How a nanobody meets one face of a stress-response A/B barrel protein

The target is a stress-response A/B barrel domain-containing protein from the fungal group leotiomyceta, and the chain shown may be one domain of it. The binder is a nanobody, a single antibody domain that reaches its target mainly through three loops, CDR1, CDR2 and CDR3. Residues are numbered sequentially along each chain. Every structure and every outcome described here is a model's prediction; nothing has been measured in the laboratory.

Target sequence: MPVYHVVLFKLKPDVTAQQVDNWREMVLAMHGQVPGLLKISFGEPLPITASRAQGFNIGIVAILDKADTIPIYATHSAHQPVMKMRQELCTDSLAYDMEFES

The site is mostly helical, running from Asp68 to Gln87, with nearby loop residues such as Pro35, Asp65 and Lys66. It offers a greasy strip (Ile70, Pro71, Ile72, Ala74, Met83), polar residues (Thr69, Thr75, Gln80) and charges (Asp65, Asp68, Arg86).

Starting binder sequence: QVQLQESGGGLVQAGGSLRLSCAASRSLEGGYVMNWYRQPPGMQRELVATITEGGSTYYADSVKGRFTISRDRARNTVYLQMNSLKPEDTGVYYCNANSYNFITDEPAFYWGQGTQVTVSS

In silico complex, binder last:
Amino acid sequence: MPVYHVVLFKLKPDVTAQQVDNWREMVLAMHGQVPGLLKISFGEPLPITASRAQGFNIGIVAILDKADTIPIYATHSAHQPVMKMRQELCTDSLAYDMEFES
Amino acid sequence: QVQLQESGGGLVQAGGSLRLSCAASRSLEGGYVMNWYRQPPGMQRELVATITEGGSTYYADSVKGRFTISRDRARNTVYLQMNSLKPEDTGVYYCNANSYNFITDEPAFYWGQGTQVTVSS
Repeated sequence: MPVYHVVLFKLKPDVTAQQVDNWREMVLAMHGQVPGLLKISFGEPLPITASRAQGFNIGIVAILDKADTIPIYATHSAHQPVMKMRQELCTDSLAYDMEFES
Repeated sequence: QVQLQESGGGLVQAGGSLRLSCAASRSLEGGYVMNWYRQPPGMQRELVATITEGGSTYYADSVKGRFTISRDRARNTVYLQMNSLKPEDTGVYYCNANSYNFITDEPAFYWGQGTQVTVSS
């Protein structure tokens, strides 16, 4: 059963657009390297609903082929620099993983 | 801490088989991802096979259909059955156990010291 791996982030106040772009490219580059990572997206809240985002201003949505891929994804060598960049740029995160029928 | 010890390496002719073992110093039932890596002579370490606690397996394309990763939960041991060996499979084979603490967002990585596999033509 495939999984939506959803993580929302709050950026630190002094983070530049270039830092976000570098992080985005690093996140997207994981596709094709992590076994079982089917799709990954990086984005910001749409303006129409941004007031309901509770201060989260970056989102990552990954599609994994199954729940067992979560620990593979989390410990993969391609993920480690992504996680370090997240820690440098963000004050908070919220993770929500859910199975879905495809 | 988890300590890992590989065994079962050696010299084998092309077309032959070996079974590598990786014994862990404690139970691996706590959500560990178990991997076999290899380092060919003069090259970087590369991922060969993965097994999760849930039993899912993944293989490098170069070994699919020839290598099988498995585990014995009672013995805290992970195996790599290597069949139809080729000279390009020569290298040091490392066992690796990874975990991730989803509460603290901290990974942990444990490595064995490696076992030599040499495949002669």

In this first parent sequence, CDR1 residue Val33 rests against target Pro71 and Ile72. In CDR2, Thr52 and Ser56 hydrogen-bond to target Asp68, while Tyr58 hydrogen-bonds to Asp65 and Thr69. In CDR3, Tyr100 and Phe102 cover the greasy strip, Asp105 forms a salt bridge with Arg86, and Phe109 lies on Thr75 and Gln80. Each mutant below is compared with the current parent sequence and replaces it only if predicted to bind better.

The first mutant combines Thr52 to Tyr and Gly54 to His in CDR2 with Asn98 to Glu in CDR3, and predicted binding is greatly reduced. In the parent sequence, Thr52 bonds to target Asp68 and touches Ile72, Gly54 grazes Asp68, and Asn98 sits on Thr75. The model cannot place the mutant reliably, so its new contacts are unknown. Tyr may simply be too large for position 52.

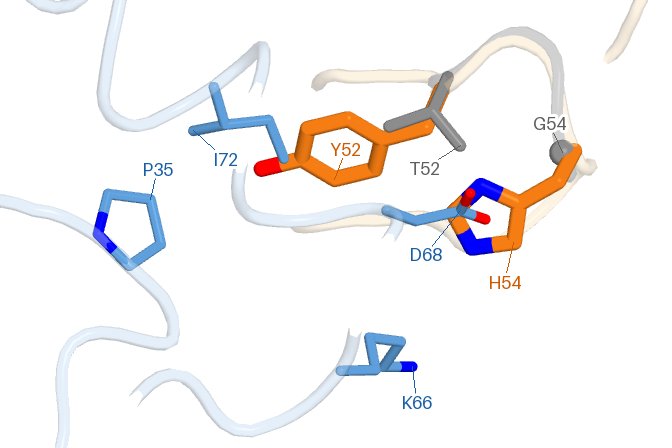
Thr52 to Tyr and Gly54 to His, laid onto the earlier pose, near target Asp68 and Ile72; old side chains are gray, new ones orange and target residues blue. The close-ups each come from a single predicted structure, whose polar contacts are dashed; the text counts only contacts that most of the models share.

Next come Val33 to Thr in CDR1 and Tyr100 to Val in CDR3, with a large predicted loss. Val33 had covered target Pro71 and Ile72, and Tyr100 had covered Ala74, Thr75 and Met83. Again the model settles on no dependable arrangement. One plausible reason is lost greasy surface: Thr is more polar than Val, and Val is much smaller than Tyr.

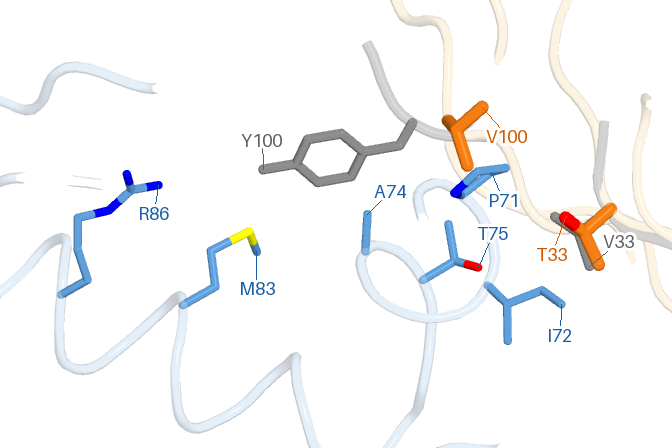
Val33 to Thr and Tyr100 to Val, laid onto the earlier pose, near target Pro71, Ile72, Ala74 and Met83.

The following mutant carries Ser56 to Lys, Asn98 to Gln and Tyr100 to Trp, and it is a far poorer predicted binder. Ser56 had bonded to target Asp68, Asn98 had rested on Thr75, and Tyr100 had covered Ala74, Thr75 and Met83. The mutant's own contacts cannot be read with any trust. All three new side chains are larger, so crowding is a possible cause.

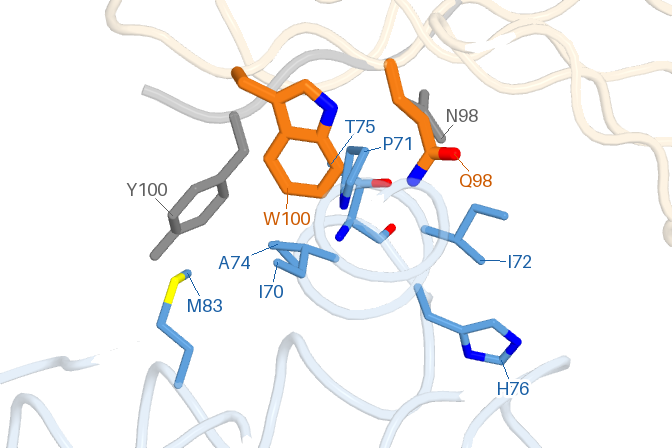
Tyr100 to Trp and Asn98 to Gln, laid onto the earlier pose, near target Ala74, Thr75 and Met83.

A pair of aromatic swaps, Tyr58 to Phe and Phe102 to Tyr, leaves predicted binding essentially unchanged, and the parent sequence stays. Phe58 keeps target Pro35 but loses Ile72 and the hydrogen bonds to Asp65 and Thr69, as expected without a hydroxyl. Tyr102 keeps Ile70 and loses Ala74. The contacts don't explain why these losses cost so little.

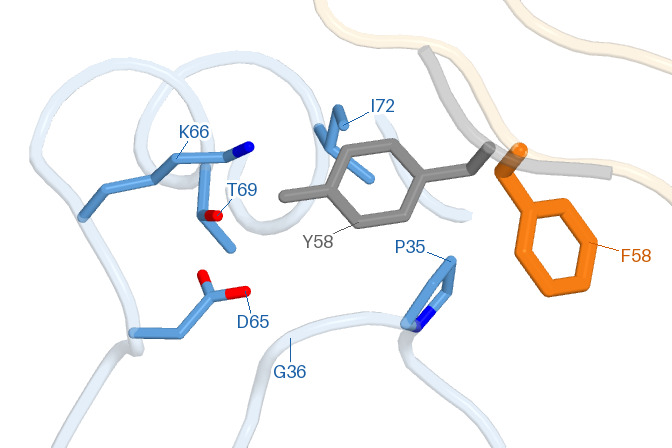
Tyr58 to Phe near target Pro35, Asp65, Thr69 and Ile72.

Gly31 to Asp, Gly54 to Pro and Asn98 to Glu are made together, and the mutant is predicted to bind far more weakly. Gly31 had only grazed target Pro71 and Gly54 only grazed Asp68, while Asn98 lay on Thr75. No trustworthy pose emerges. Two added negative charges near a site that already contains Asp65 and Asp68 may be unwelcome.

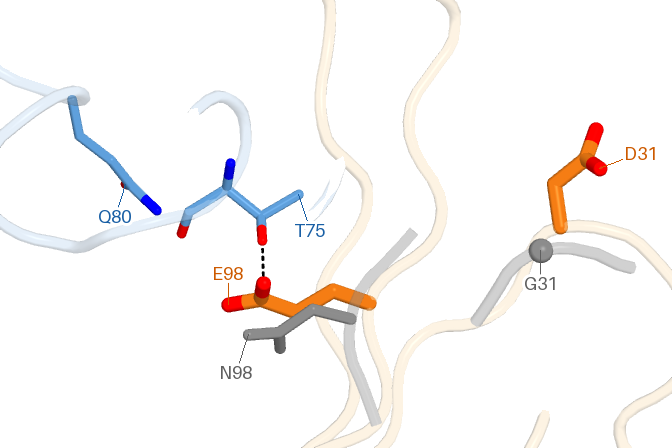
Asn98 to Glu and Gly31 to Asp, with target Thr75 and Gln80 drawn.

With Val33 to Ile, Thr52 to Tyr and Tyr100 to Trp, the predicted loss is again large. The parent residues touch, in turn, target Pro71 and Ile72; Asp68 and Ile72; and Ala74, Thr75 and Met83. What replaces those contacts remains unclear, because the modelled complex is unreliable. Every new side chain is bulkier, which again makes crowding a reasonable suspicion.

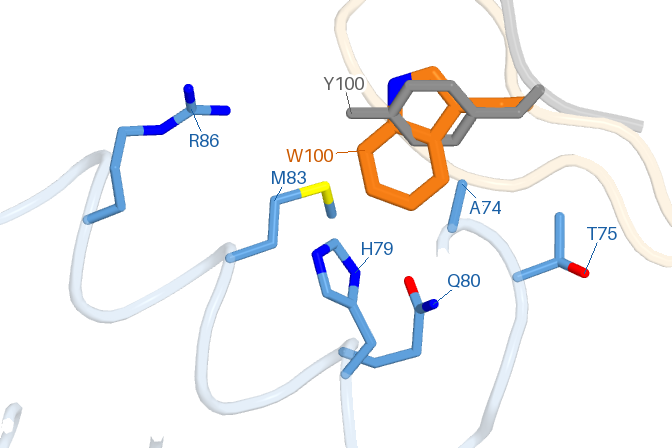
Tyr100 to Trp, laid onto the earlier pose, near target Ala74, Thr75 and Met83.

Another triple mutant has Val33 to Leu, Ser99 to Tyr and Tyr100 to Arg, and predicted binding falls sharply. Ser99 had scarcely met target Thr75, whereas Val33 and Tyr100 had both covered greasy residues. The model offers no secure pose. Arg100 puts a positive charge where an aromatic ring had met Ala74 and Met83, a likely mismatch, though its share of the loss can't be separated.

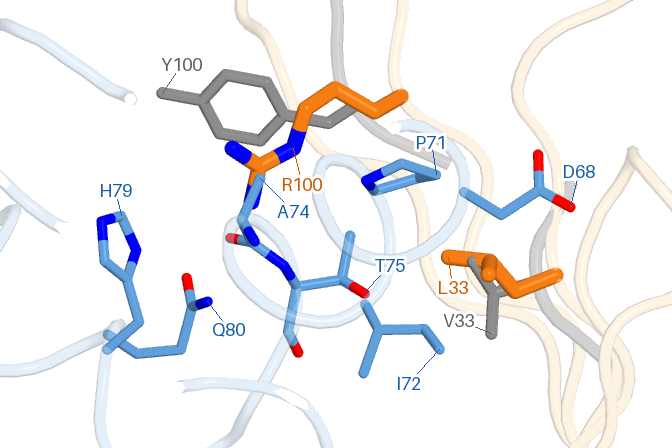
Tyr100 to Arg and Val33 to Leu, laid onto the earlier pose, near target Pro71, Ile72, Ala74 and Thr75.

Three CDR3 substitutions, Ser99 to Tyr, Tyr100 to Phe and Phe109 to Tyr, give a predicted gain, and this mutant becomes the parent sequence. Tyr99 still only grazes target Thr75. Phe100 keeps Ala74 and Thr75 but gives up Met83. Tyr109 stays on Thr75 and Gln80 while its side chain adds hydrogen bonds to the backbone of Thr75 and to Gln80. The added hydroxyl probably helps, though it isn't tested alone.

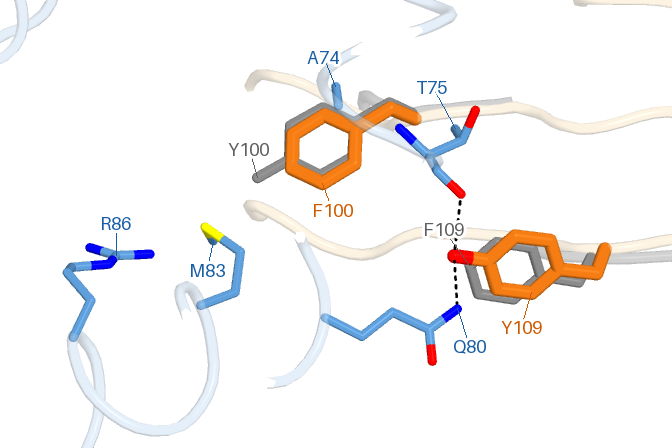
Tyr100 to Phe and Phe109 to Tyr near target Ala74, Thr75, Gln80 and Met83.

On that background, Ser56 to Thr, Asn98 to Ala and Pro107 to Val are predicted to strengthen binding by a large margin, and they are carried forward. Ser56 had bonded to target Lys66 and Asp68; Thr56 touches both and bonds to Asp68 through its backbone and side chain. Ala98 remains on Thr75. Val107 reaches Thr75 and Gln80, where Pro107 had no steady contact, although Phe100 loses Thr75. The extra contacts of Thr56 and Val107 may contribute.

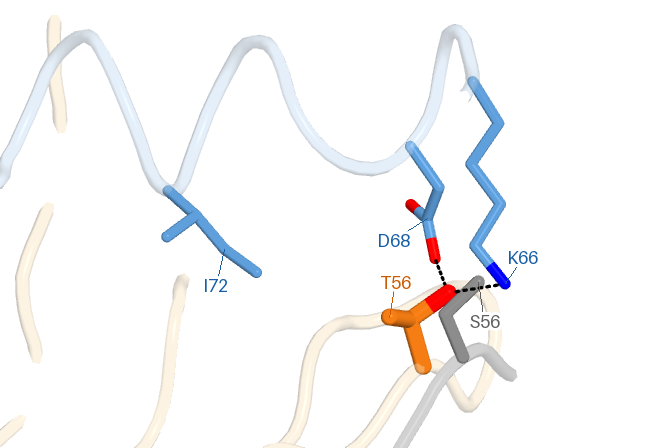
Ser56 to Thr near target Lys66, Asp68 and Ile72.

Thr52 to Ile, Tyr99 to Leu and Phe102 to Leu then make a far poorer predicted binder. Thr52 had bonded to target Asp68, Tyr99 had brushed Thr75, and Phe102 had covered Ile70 and Ala74. The mutant's pose is too uncertain to compare. Leu lacks the aromatic ring that Phe102 laid on the greasy strip, which is one possible factor.

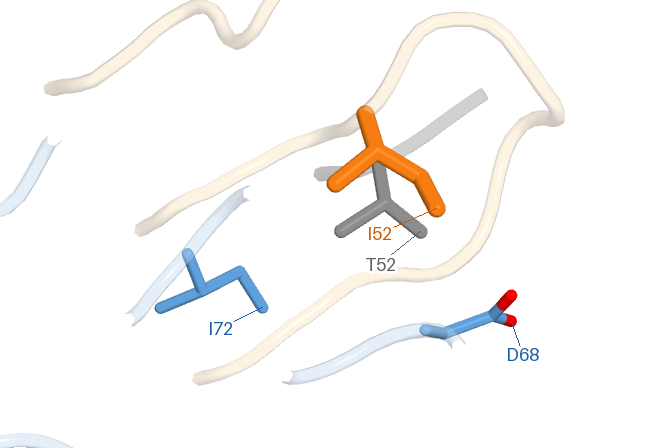
Thr52 to Ile near target Asp68 and Ile72.

Thr52 to Gly and Ala108 to Ser improve predicted binding, and the pair enters the parent sequence. Gly52 now only grazes target Asp68 and Ile72, losing the old hydrogen bond. In exchange, the backbones of Gly54 and Gly55 bond to Asp68, and Thr56 reaches Ile72. Residue 108 has no steady contact before or after. Removing a side chain at 52 may let the loop settle closer.

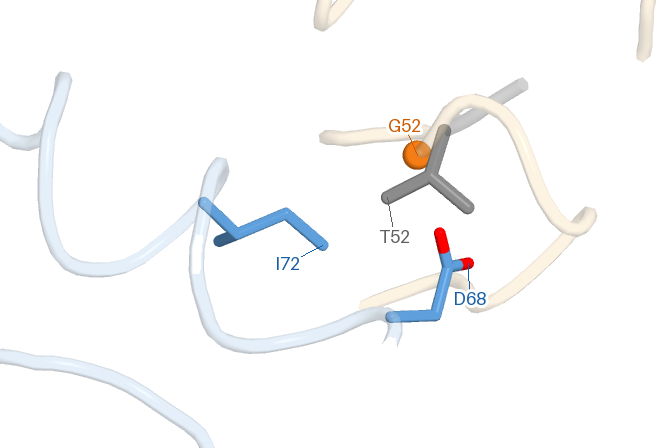
Thr52 to Gly near target Asp68 and Ile72.

Tyr58 to Leu and Phe102 to Asn come next, with a large predicted loss. Leu58 keeps target Pro35 and Ile72 but loses Gly36, Thr69 and both hydrogen bonds, to Asp65 and Thr69. Asn102 loses Ile70, Pro71 and Ala74 altogether, and Tyr109 slips off Thr75 while keeping other contacts. A small polar side chain is a poor match for the greasy patch under Phe102.

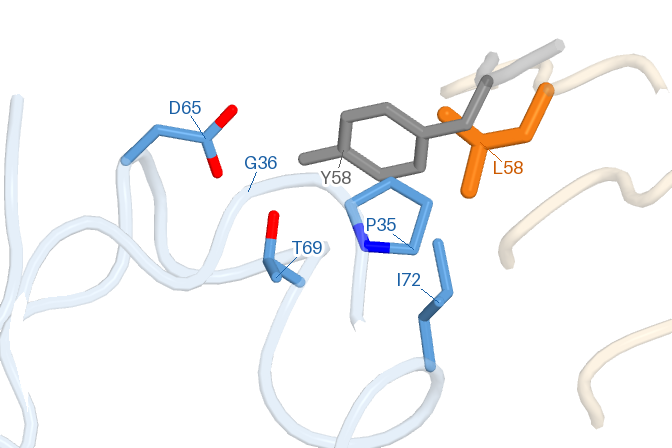
Tyr58 to Leu near target Pro35, Asp65, Thr69 and Ile72.

With Tyr99 to Thr, Phe100 to Leu and Asp105 to His, predicted binding is reduced. Thr99 grazes target Thr75 as Tyr99 did. Leu100 loses its firm hold on Ala74 and Met83, and His105 loses both Met83 and the salt bridge with Arg86. Phe102, itself unaltered, also leaves Ile70, Pro71 and Ala74. Losing the negative charge opposite Arg86 is a likely part of the cost.

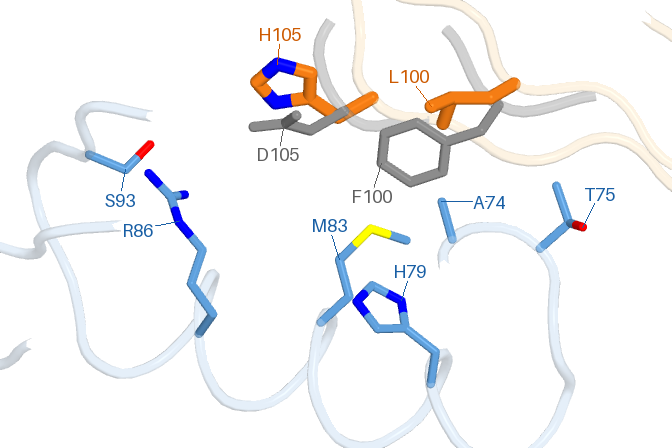
Phe100 to Leu and Asp105 to His near target Ala74, Met83 and Arg86.

Tyr58 to Val, Tyr99 to Phe and Tyr109 to Trp together give a poorer predicted binder. Val58 keeps only target Pro35, losing both hydrogen bonds. Phe99 still just grazes Thr75. Trp109 keeps its bond to the Thr75 backbone but trades Gln80 for Ser77, and Phe102 loses Pro71. Val has neither the ring nor the hydroxyl of Tyr58, a plausible source of some of the loss.

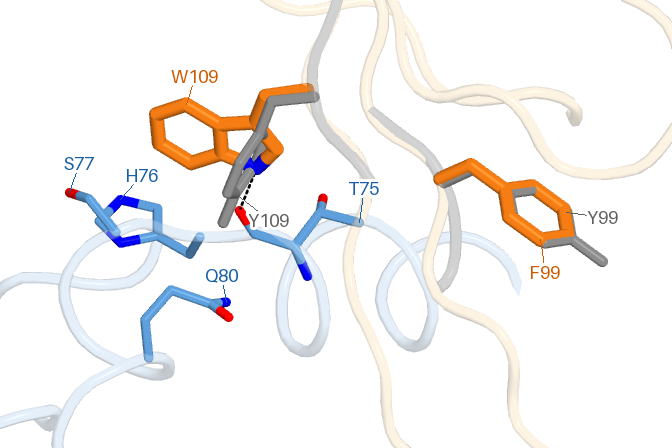
Tyr109 to Trp and Tyr99 to Phe near target Thr75, Ser77 and Gln80.

The next mutant joins Glu53 to Arg, Phe100 to Thr and Asp105 to Glu, and it shows a predicted loss. Arg53 keeps its backbone bond to target Asp68 and adds Pro71. Glu105 keeps Met83 and the salt bridge with Arg86. Thr100 holds Ala74 but exchanges Met83 for Thr75. The smaller, more polar Thr is a reasonable suspect, though the contacts alone don't settle it.

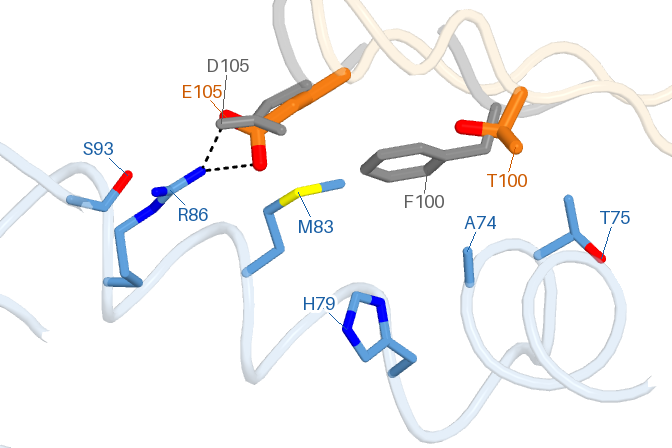
Asp105 to Glu and Phe100 to Thr near target Ala74, Thr75, Met83 and Arg86.

Ala98 to Thr and Tyr109 to Phe are predicted to weaken binding greatly. Thr98 still rests on target Thr75. Phe109 keeps Gln80 but loses Thr75 and both hydrogen bonds, since it has no hydroxyl to make them. Elsewhere, Tyr58 loses Thr69, and Val107 loses Thr75 and Gln80.

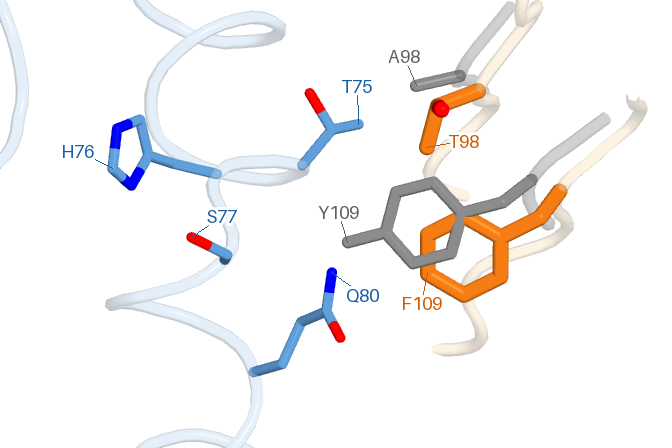
Tyr109 to Phe and Ala98 to Thr near target Thr75 and Gln80.

Thr56 to Ser, Ala98 to Asn and Tyr109 to Phe restore three starting residues, and the predicted loss is large. Ser56 keeps its backbone and side-chain bonds to target Asp68 but loses Lys66 and Ile72. Asn98 stays on Thr75, while Phe109 again retains only Gln80. Tyr58 loses Thr69 and Phe102 loses Ala74. The missing hydroxyl at 109 may matter here too.

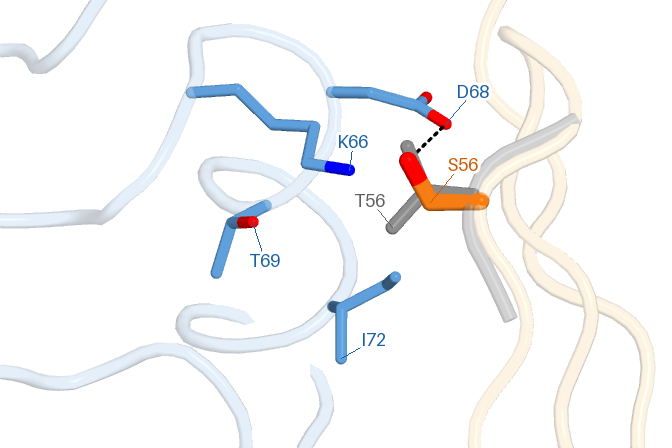
Thr56 to Ser near target Lys66, Asp68 and Ile72.

Thr50 to Asp, Thr56 to Ser and Phe100 to Tyr also bring a steep drop in predicted binding. Asp50 barely meets target Pro35 and Ile72, where Thr50 had rested on Ile72. Ser56 gains a bond to Lys66 and keeps its bonds to Asp68, but loses Ile72. Tyr100 swaps Met83 for Pro71, and Tyr58 loses Gly36 and both hydrogen bonds. A charge at 50 probably sits badly beside greasy Ile72.

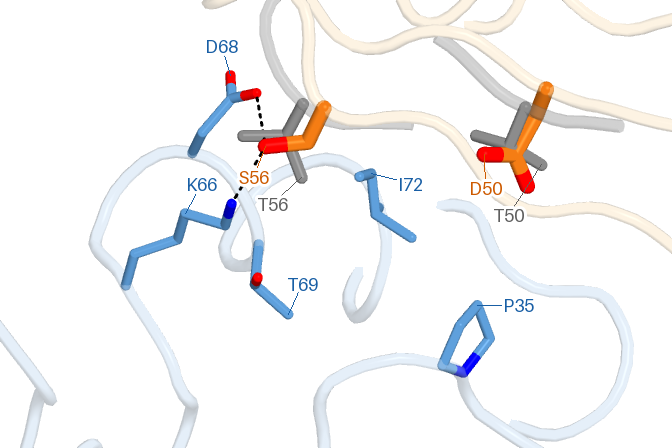
Thr56 to Ser and Thr50 to Asp near target Pro35, Lys66, Asp68 and Ile72.

Gly52 to Thr, Thr56 to Ser and Val107 to Pro likewise make a far poorer predicted binder. Thr52 regains its bond to target Asp68 and its contact with Ile72, yet Ser56 loses its backbone bond to Asp68 and its touch on Ile72, and Gly55 loses its backbone bond. Pro107 keeps Gln80 but not Thr75, while Tyr58 leaves Gly36 and Thr69. A side chain at 52 may disturb the close fit of this loop.

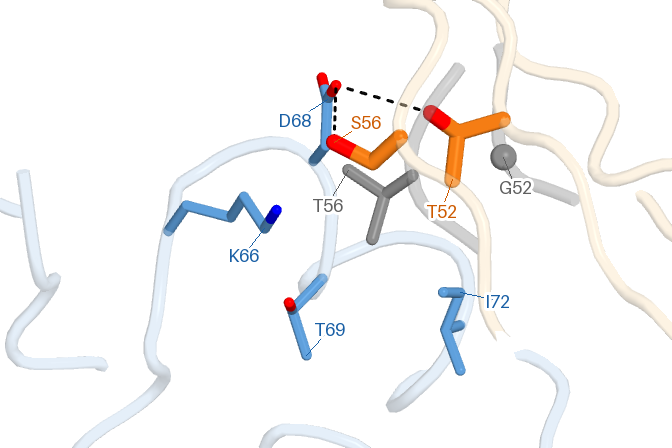
Thr56 to Ser and Gly52 to Thr near target Lys66, Asp68 and Ile72.

The best design overall is therefore the parent sequence formed by Thr52 to Gly and Ala108 to Ser on top of the two earlier gains. It is predicted to bind far better than the starting binder, and its modelled interface is confident.

Final binder sequence: QVQLQESGGGLVQAGGSLRLSCAASRSLEGGYVMNWYRQPPGMQRELVATIGEGGTTYYADSVKGRFTISRDRARNTVYLQMNSLKPEDTGVYYCNAAYFNFITDEVSYYWGQGTQVTVSS

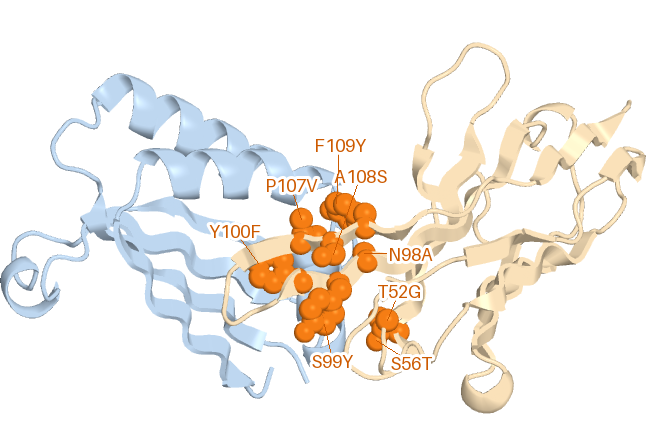
The whole final complex, with the target pale blue, the binder pale orange and the side chains that differ from the start shown as orange spheres.

Taken together, the predictions favor a binder that surrounds target Asp68 with a compact CDR2. Gly at 52, 54 and 55 and Thr at 56 suit this role; larger residues at 52 appear only in weaker mutants or in designs later surpassed. Tyr58 supplies a ring and hydrogen bonds to Asp65 and Thr69. Phe is tolerated there in one early test, but Leu and Val accompany losses.

In CDR3, the greasy strip favors Phe at 100 and 102, although Tyr at 102 is neutral in its one test. Position 105 needs a negative charge facing Arg86, and Asp is the safer choice, since Glu keeps the salt bridge but appears only in a weaker mutant. Tyr109 suits Thr75 and Gln80 because it offers both a ring and a hydroxyl. Small Ala98 and Val107 complete this edge. Val33 in CDR1 covers Pro71 and Ile72, and none of its replacements appears in an improved mutant.

The things to avoid are charge at 50, 98 or 100, Trp at 100, and loss of the hydroxyl at 109. All these substitutions were tested in groups, so each lesson is a lean in the predictions rather than an isolated effect.